The surface of interest on the chemoreceptor glutamine deamidase CheD, from an unclassified Halobacteriovorax, is made of loops bordered by strands and short stretches of helix. It mixes hydrophobic side chains with polar and charged ones, and the binder meant to cover it is a helical miniprotein of 77 residues. The structures here are computer models, and every effect on binding is predicted from them rather than measured.

Target sequence: MRRNEREYIHVRIGEIKFGKAGAILQATLGSCLGIAIIDKVKRTCGLAHCFLPQGEESSPEHQPGKYVVDAIPYLLDRLHLNERAETDFDIYLAGGGNMMAQLKQRNVDHIGKLNKAKALEVLKERNLPIRKIMDGEELASKIIIDCDSLEIKMIRINEKLEKKI

Starting binder: MSEEKKELAIKIGGAIAIDSIGDPDEFSDEDVREYLSFVFKTDDPEEINEIYEIAISTFNELKEELGPEELRRLFNR

Folding the sequences together gives this model.
């Protein structure tokens, strides 16, 4: 593995990063939502690390993924997918865990649920299917995209002792 | 502020600390305030400031003292 030097790209809260062959995109997600798009034809990947479903103003340029409503159009535009066949690329959602599962305040939905719901809404409005939703449930998670194999996986934090890495 | 709001602010501070477990960068003050504005459904700066001070104090204490496994267990109950 290490003989083939890989570029590890950590996608921080509010960021959107892209990768080509040789790259590994990764993010750690609690209540934040990971939105991944893999272009199977051009073999490029994008990963957004979204913090909130929406805000009154557009996301700042240094945090293009801060709001789910902004991140999805940004990913599609930067990957040049607005005019592409939906069979050319796959969309994944990851994380959005309930970090407040024991919270007794009834009228507060956890942010992870709200982030996921907003992504479903935006993608449905754009008539874009989701390949897979990798729900964080009640755990923090790490999402990893291998831009060589175009594979994506999620490892829940309680599983970190079992992972090589 | 009511005891229930205070308890919720404490738990939100803990939840924010959990969200940063695998992302070592700190949330900005403005990000935390926006989170609180969203969760408490308030744009009142005085209310946000009261909640913010409780949440950020909890966030900082828990992040430094407990580590990620203990924080997760606290909020999964």
């Amino acid at each position: 593995m290490r003989r083939n030097e890989r570029e590890y790209i950590h996608v921080r809260i509010g960021e959107i990063k892209f990768g080509k062959a040789g790259a590994i995109l990764q993010a750690t997600l609690g209540s934040c939502l990971g939105i991944a798009i893999i272009d199977k034809v051009k073999r490029t990947c994008g990963l957004a690390h979204c913090f909130l479903p929406q805000g009154e103003e557009s996301s700042p340029e240094h945090q293009p993924g801060k709001y789910v409503v902004d991140a999805i159009p940004y990913l599609l535009d930067r990957l040049h997918l607005n005019e592409r066949a939906e069979t050319d690329f796959d969309i994944y959602l990851a994380g959005g865990g309930n970090m407040m599962a024991q919270l007794k305040q009834r009228n507060v939905d956890h942010i992870g649920k709200l982030n996921k719901a907003k992504a479903l809404e935006v993608l449905k409005e754009r008539n874009l299917p989701i390949r897979k939703i990798m729900d964080g449930e009640e755990l923090a998670s790490k999402i990893i995209i291998d831009c060589d194999s175009l594979e994506i996986k999620m490892i829940r934090i309680n599983e970190k002792l079992e992972k090589k890495i | 502020m009511s005891e229930e709001k205070k308890e919720l602010a404490i738990k939100i501070g803990g939840a924010i600390a959990i969200d940063s477990i695998g992302d070592p960068d700190e949330f900005s003050d403005e990000d935390v305030r926006e989170y609180l504005s969203f969760v408490f459904k308030t744009d009142d700066p005085e209310e946000i400031n009261e909640i913010y001070e409780i949440a950020i104090s909890t966030f900082n204490e828990l992040k430094e003292e407990l580590g990620p496994e203990e924080l997760r267990r606290l909020f999964n109950r």

Each design adds mutations to the template, meaning the best binder so far, and is compared with it. The first template is the starting binder, which the modelling cannot place reliably on CheD.

## Design 1

D19Y, Y35I, F38N and F75S replace an aspartate and three aromatic residues, none with known contacts. Is this design predicted to be a stronger or weaker binder than the template?

Weaker. It also lacks a reliable placement, so contacts cannot explain the loss. Removing so much aromatic surface may contribute.

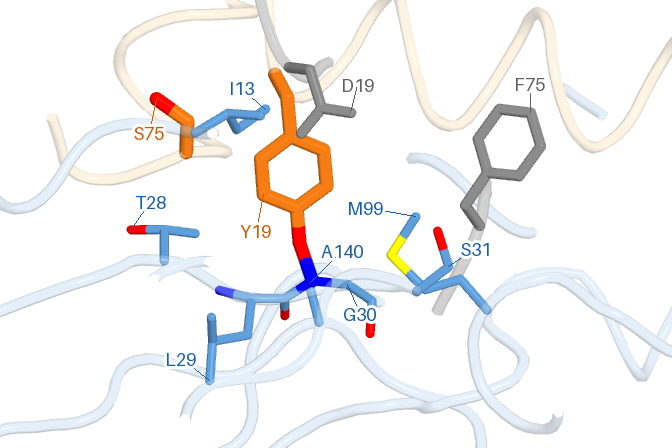
D19Y and F75S near target I13, T28, G30 and S31, with the old binder laid onto the new pose, old side chains gray, new ones orange and target residues blue. Each close-up shows one of several predicted models, with close polar atoms joined by dashes; the text follows the consensus of the predictions, so the two can differ.

## Design 2

F27M and F38M exchange phenylalanines, in a loop and in helix 2, for flexible methionines. Is the modelled binder worse for it?

No, it is predicted to bind about the same. Both positions stay hydrophobic, and the binder's position remains uncertain.

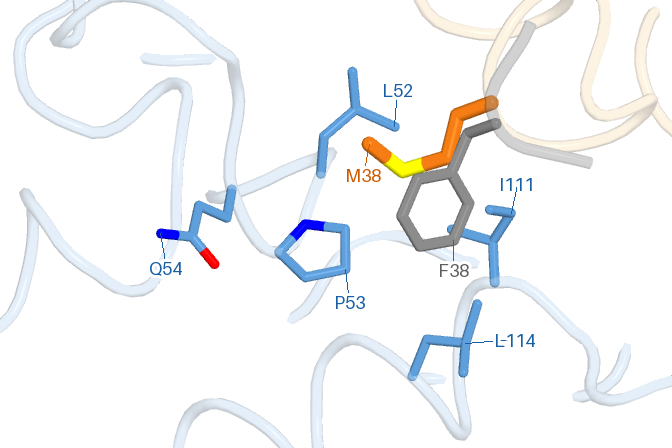
F38M beside target L52, P53, Q54 and I111.

## Design 3

K11E reverses a charge in helix 1, and G22A adds a methyl group in the following loop. How do they alter recognition of the target?

Predicted recognition is essentially unchanged. With no trustworthy interface before or after, this says little about either position.

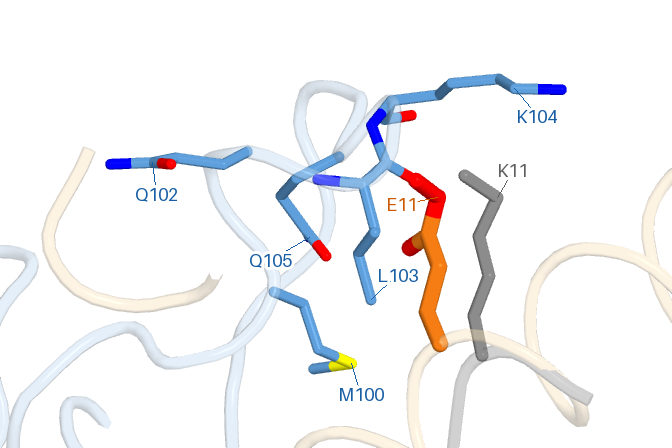
K11E beside target M100, L103 and K104.

## Design 4

L62M puts an unbranched side chain in place of a helix 3 leucine. Might this design be expected to bind more poorly?

No; binding should be similar. The swap is conservative, and the binder still finds no definite site.

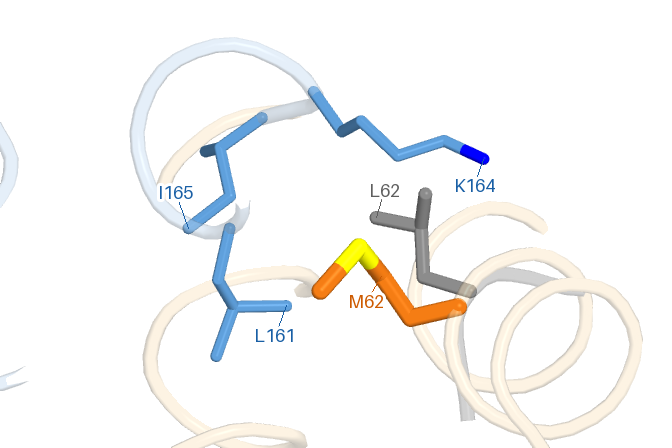
L62M near target L161, K164 and I165, with the old binder laid onto the new pose.

## Design 5

E7K reverses a charge, E34D shortens an acid, F38Y adds a hydroxyl and F75S removes a ring. Do they improve predicted binding?

No, the set is roughly neutral. The complex is still too uncertain to read contacts from.

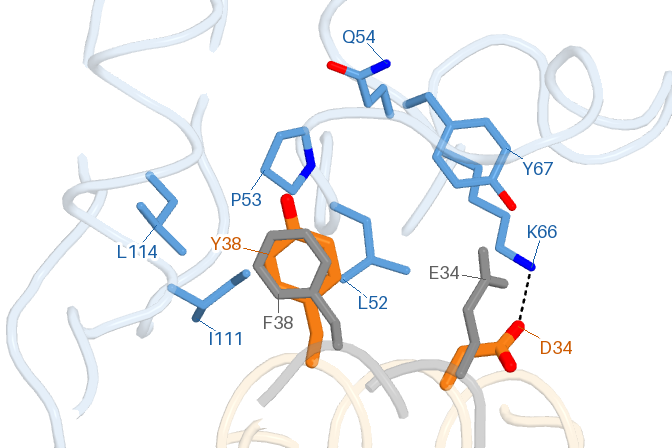
F38Y and E34D beside target L52, K66, Y67 and I111.

## Design 6

Suppose K11P and I12F enter helix 1, along with E34K in helix 2 and N76Y near the C-terminus. What happens to predicted binding?

Probably little. Proline usually disrupts a helix, but a binder without a settled interface may have little to lose.

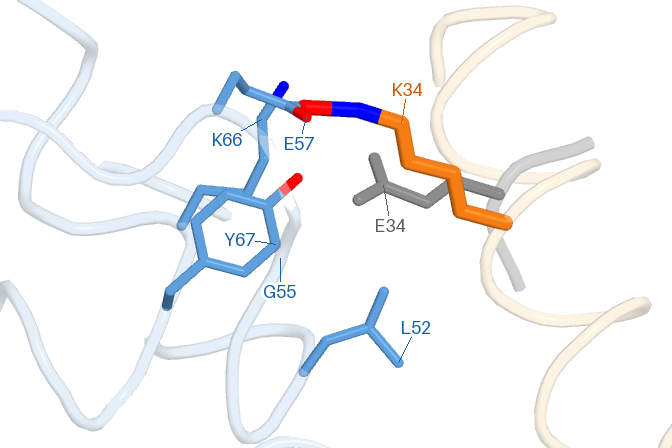
E34K beside target L52, E57, K66 and Y67.

## Design 7

E4L and E69A remove charges, D31E lengthens an acid, and V39T makes a valine polar while keeping its shape. Is the design stronger or weaker than the template?

Neither; it is predicted to be about on par, again without a dependable placement.

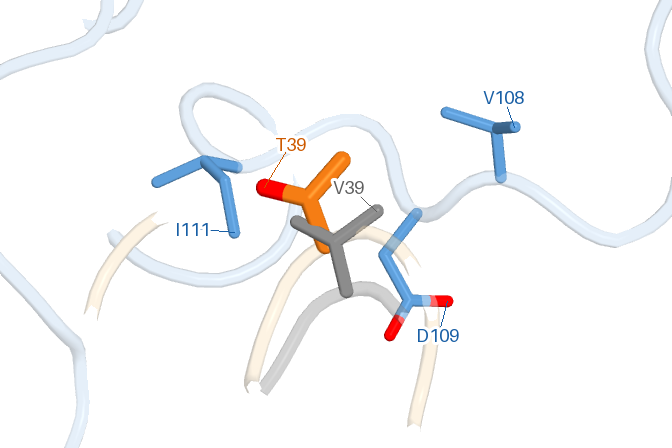
V39T beside target V108, D109 and I111.

## Design 8

V39S puts a small polar residue in helix 2, and D43K reverses a charge in the next loop. Neither old residue has an established partner. Is the binder worse afterward?

No, it is predicted to bind better, and it now has a defined pose. Binder K43 forms a salt bridge with target E56, while binder S39 lightly brushes target N107, V108, D109 and I111.

Lysine plausibly suits a spot where aspartate would face another acid, and serine may fit more easily against the target loop. The two effects cannot be separated. Both mutations enter the template.

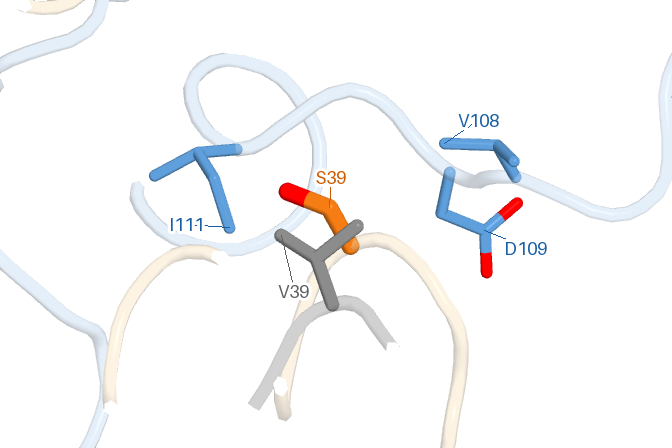
V39S beside target V108, D109 and I111.

## Design 9

L71Y replaces a helix 4 leucine that makes no consistent contact with CheD. How does it alter recognition?

Predicted recognition stays much the same. The tyrosine finds no lasting partner either, which probably explains the result. Binder K11 loses its contact with target I165, and the template is kept.

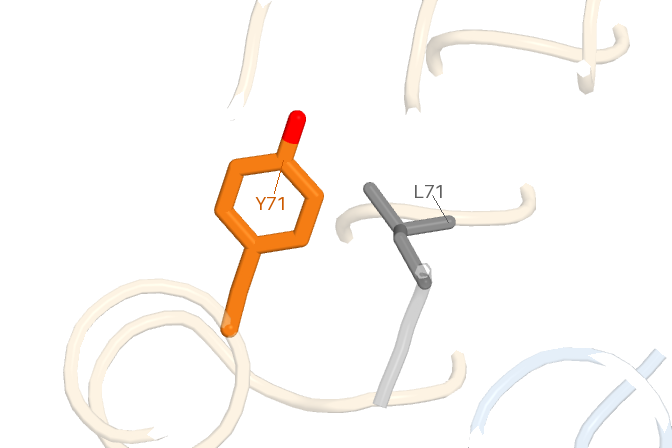
L71Y, with the old binder laid onto the new pose and no target residue close enough to draw.

## Design 10

This design combines D31Q, E34R, Y35L and F75V. In the template, binder D31 and E34 both pair with target K66; D31 also touches target F51, while E34 lies against target L52 and hydrogen-bonds to Y67. Binder Y35 hydrogen-bonds to target S31 and covers F51 and I111, and binder F75 rests on target L161. Might poorer binding be expected?

Yes, poorer binding is predicted, and the defined pose disappears. Target K66 loses both acidic partners and would face an arginine, while leucine cannot supply the tyrosine's hydrogen bond. These are likely costs, though no single mutation can be blamed.

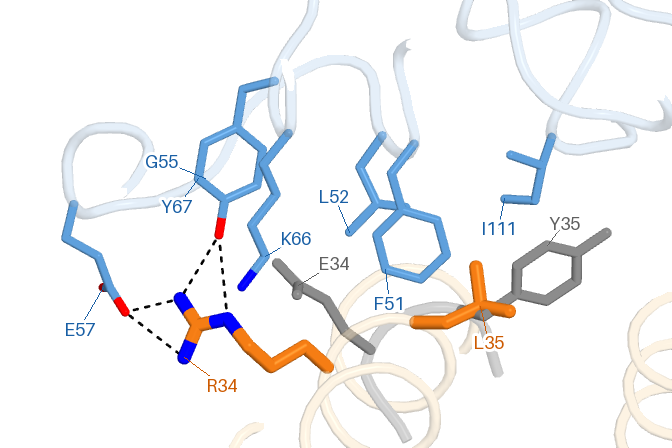
E34R and Y35L beside target F51, L52, K66, Y67 and I111.

## Design 11

K5L, F38I, L66F and L71Y come together. Binder K5 and L71 have no regular partners, binder F38 lies across target L52, P53, Q54 and I111, and binder L66 touches target K164. Does the set improve binding?

Yes, by prediction. Binder I38 keeps just the hydrophobic partners, target L52 and I111, and binder F66 meets target L161. Binder Y71 now touches and hydrogen-bonds to target K142, while binder L5 stays uninvolved. Elsewhere, binder D19 reaches target I13, binder Y35 reaches target L52, and binder S39 hydrogen-bonds to the backbone of target D109.

The smaller residue at 38 may let helix 2 sit more snugly, but the credit belongs to the group. L71Y was neutral alone, so any benefit from it presumably depends on the others. All four join the template.

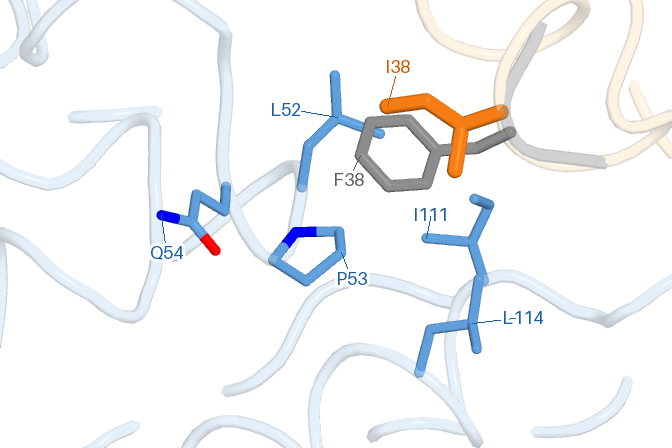
F38I beside target L52, P53, Q54 and I111.

## Design 12

Suppose L62M is tried on this template, where the leucine only grazes target I165. What happens to binding?

The prediction shows little change. Methionine reaches target L161, K164 and I165, but binder L74 loses a backbone hydrogen bond to target N158, and binder F75 leaves target S141 and R156. Gains and losses may cancel, and leucine stays.

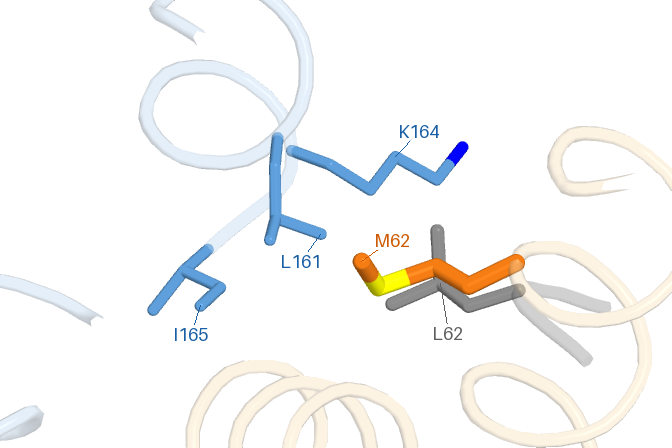
L62M beside target L161, K164 and I165.

## Design 13

E34D shortens the glutamate that pairs with target K66, hydrogen-bonds to Y67 and lies against L52. Is this design stronger or weaker than the template?

It is predicted to be weaker. Aspartate keeps only a faint contact with target L52. Binder F66 gains target K164, but binder Y71 loses target K142 and binder L74 loses its bond to target N158.

The charge is the same, so reach is the likely problem: one methylene fewer seems to leave the acid short of its partners. This mutation passed unnoticed in design 5, probably because that binder had no settled interface to damage.

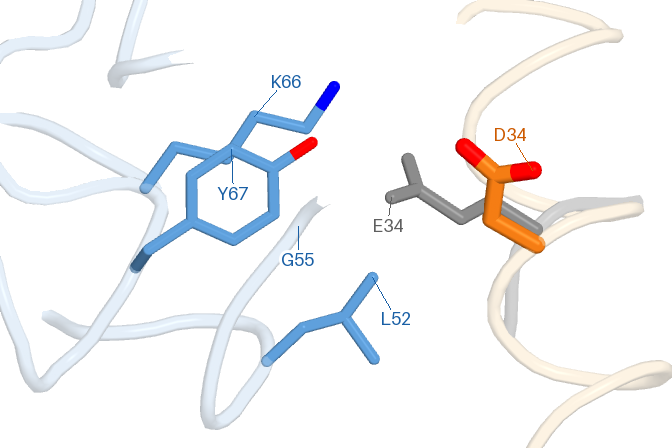
E34D beside target L52, K66 and Y67.

## Design 14

E26P changes the loop between helices 1 and 2. The glutamate forms a salt bridge with target R12 and also sits near the like-charged target E15. Is the binder worse after this mutation?

No, it is predicted to bind far better. Proline itself only skims target I13 and Q63. Binder I18 gains a backbone hydrogen bond with target T28 and contact with G30, and binder K41 gains a hydrogen bond to target N107. Binder L8 lets go of target V108, and binder F27 of target I13 and F51.

Proline probably stiffens the loop in a useful shape, and it removes possible repulsion from target E15. These effects appear to outweigh the lost salt bridge. E26P joins the template.

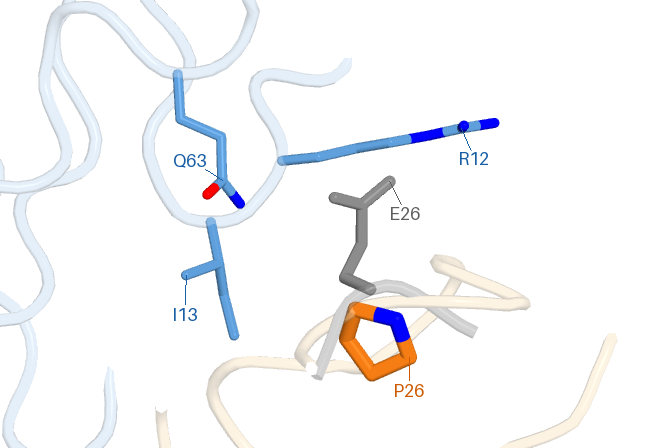
E26P beside target R12, I13 and Q63.

## Design 15

L8I alters a helix 1 leucine nestled against target M100, L103 and R106. G22Q enlarges a loop glycine that passes lightly by target H10 and R12. How do they alter recognition?

Predicted recognition worsens. Binder I8 keeps target M100 and L103 and trades R106 for V108. Binder Q22 hydrogen-bonds to target H10, and binder F75 gains target I157. However, hydrogen bonds involving backbone vanish between binder I18 and target T28, binder I21 and target H10, and binder L74 and target K142.

Glutamine may displace a loop that needs to lie close to the target, though the mutation is not tested alone. Both are dropped.

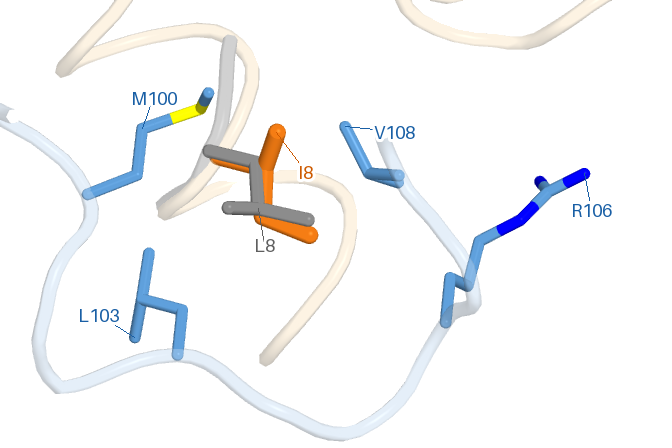
L8I beside target M100, L103, R106 and V108.

## Design 16

L8I is now paired with L62M. Binder L8 touches target M100, L103 and R106, and binder L62 touches target K164. Might this design be expected to bind more poorly?

No; predicted binding is similar. Binder I8 contacts target M100 and V108, and binder M62 adds target L161. Both sites seem to accept another hydrophobic residue of similar size without benefiting.

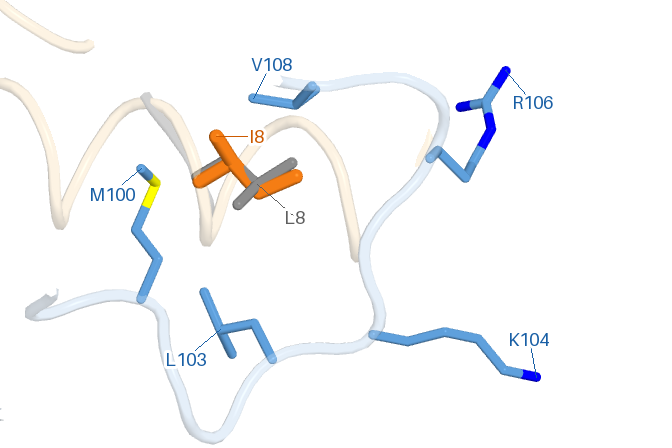
L8I beside target M100, L103, K104 and V108.

## Design 17

L8I, at the same site, comes with R73K, which replaces a helix 4 arginine lying near the positive target K160. Do they improve binding?

No, the predicted effect is roughly neutral. Isoleucine keeps the leucine's partners. Binder K73 has no regular contact and is still positive, so any relief from repulsion is presumably small.

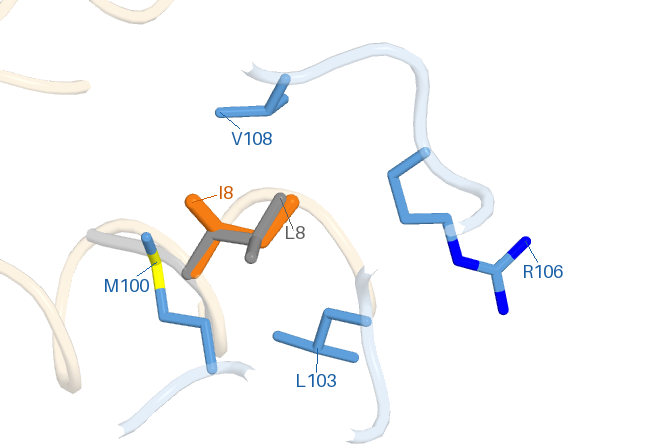
L8I beside target M100, L103, R106 and V108.

## Design 18

Suppose L8I is combined with T58A, which trims a helix 3 threonine that has no regular target partner. What happens to predicted binding?

Probably very little. Binder A58 stays clear of the target, while binder I8 touches target M100, L103, Q105 and V108. Binder E4 bonds to the backbone of target K104 and binder L5 meets target Q105, but binder K41 loses its bond to target N107 and binder R77 leaves target Y8.

L8I has now appeared in three neutral designs, which points to G22Q as the likelier cause of the loss in design 15.

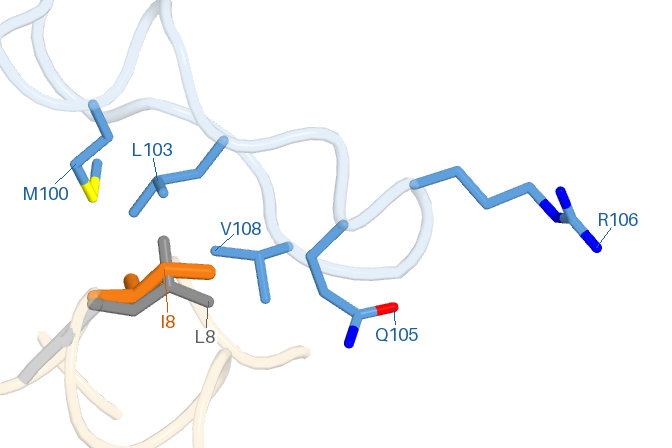
L8I beside target M100, L103, Q105 and V108.

## What the predictions favor

The best binder is design 14, carrying K5L, E26P, F38I, V39S, D43K, L66F and L71Y. It has a confidently modelled interface and is predicted to bind far better than the starting binder.

Final binder: MSEELKELAIKIGGAIAIDSIGDPDPFSDEDVREYLSISFKTKDPEEINEIYEIAISTFNELKEEFGPEEYRRLFNR

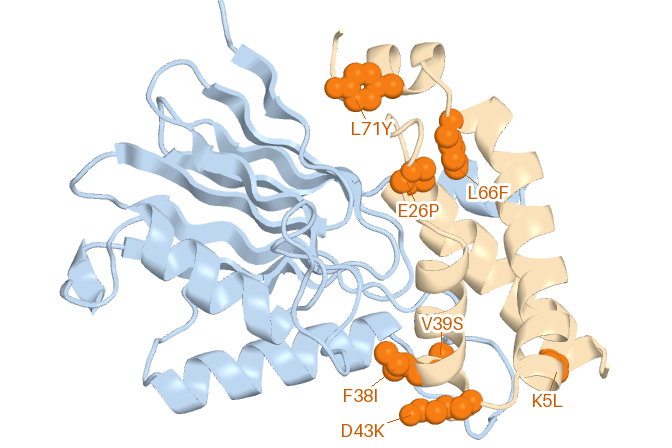
The whole final complex, with the target pale blue, the binder pale orange and side chains that differ from the start as orange spheres.

Along helix 2, the predictions favor acids at binder 31 and 34 facing target K66, with glutamate's full length at 34. They also favor tyrosine at 35 bonding to target S31, and a hydrophobic residue at 38 against target L52 and I111. Serine at 39 and lysine at 43, opposite target D109 and E56, are supported as a pair. Proline at 26 gives the clearest single gain.

Other anchors appear in the final model but are less directly tested. Binder D19 hydrogen-bonds to target H49 and the backbone of G30, S31 and C32, with binder I18 nestled nearby against target T28 and L29. Binder L8 covers target M100 and L103, where isoleucine seems to serve too. Binder Y71 and F75 lie against target H10, and binder E65 and E70 pair with target K164 and K160.

The predictions argue against shortening the acid at 34, against stripping the acids and tyrosine from helix 2 together, and more tentatively against a large residue at 22. An extra side-chain contact appears to be worth little when it comes at the cost of backbone hydrogen bonds to the target.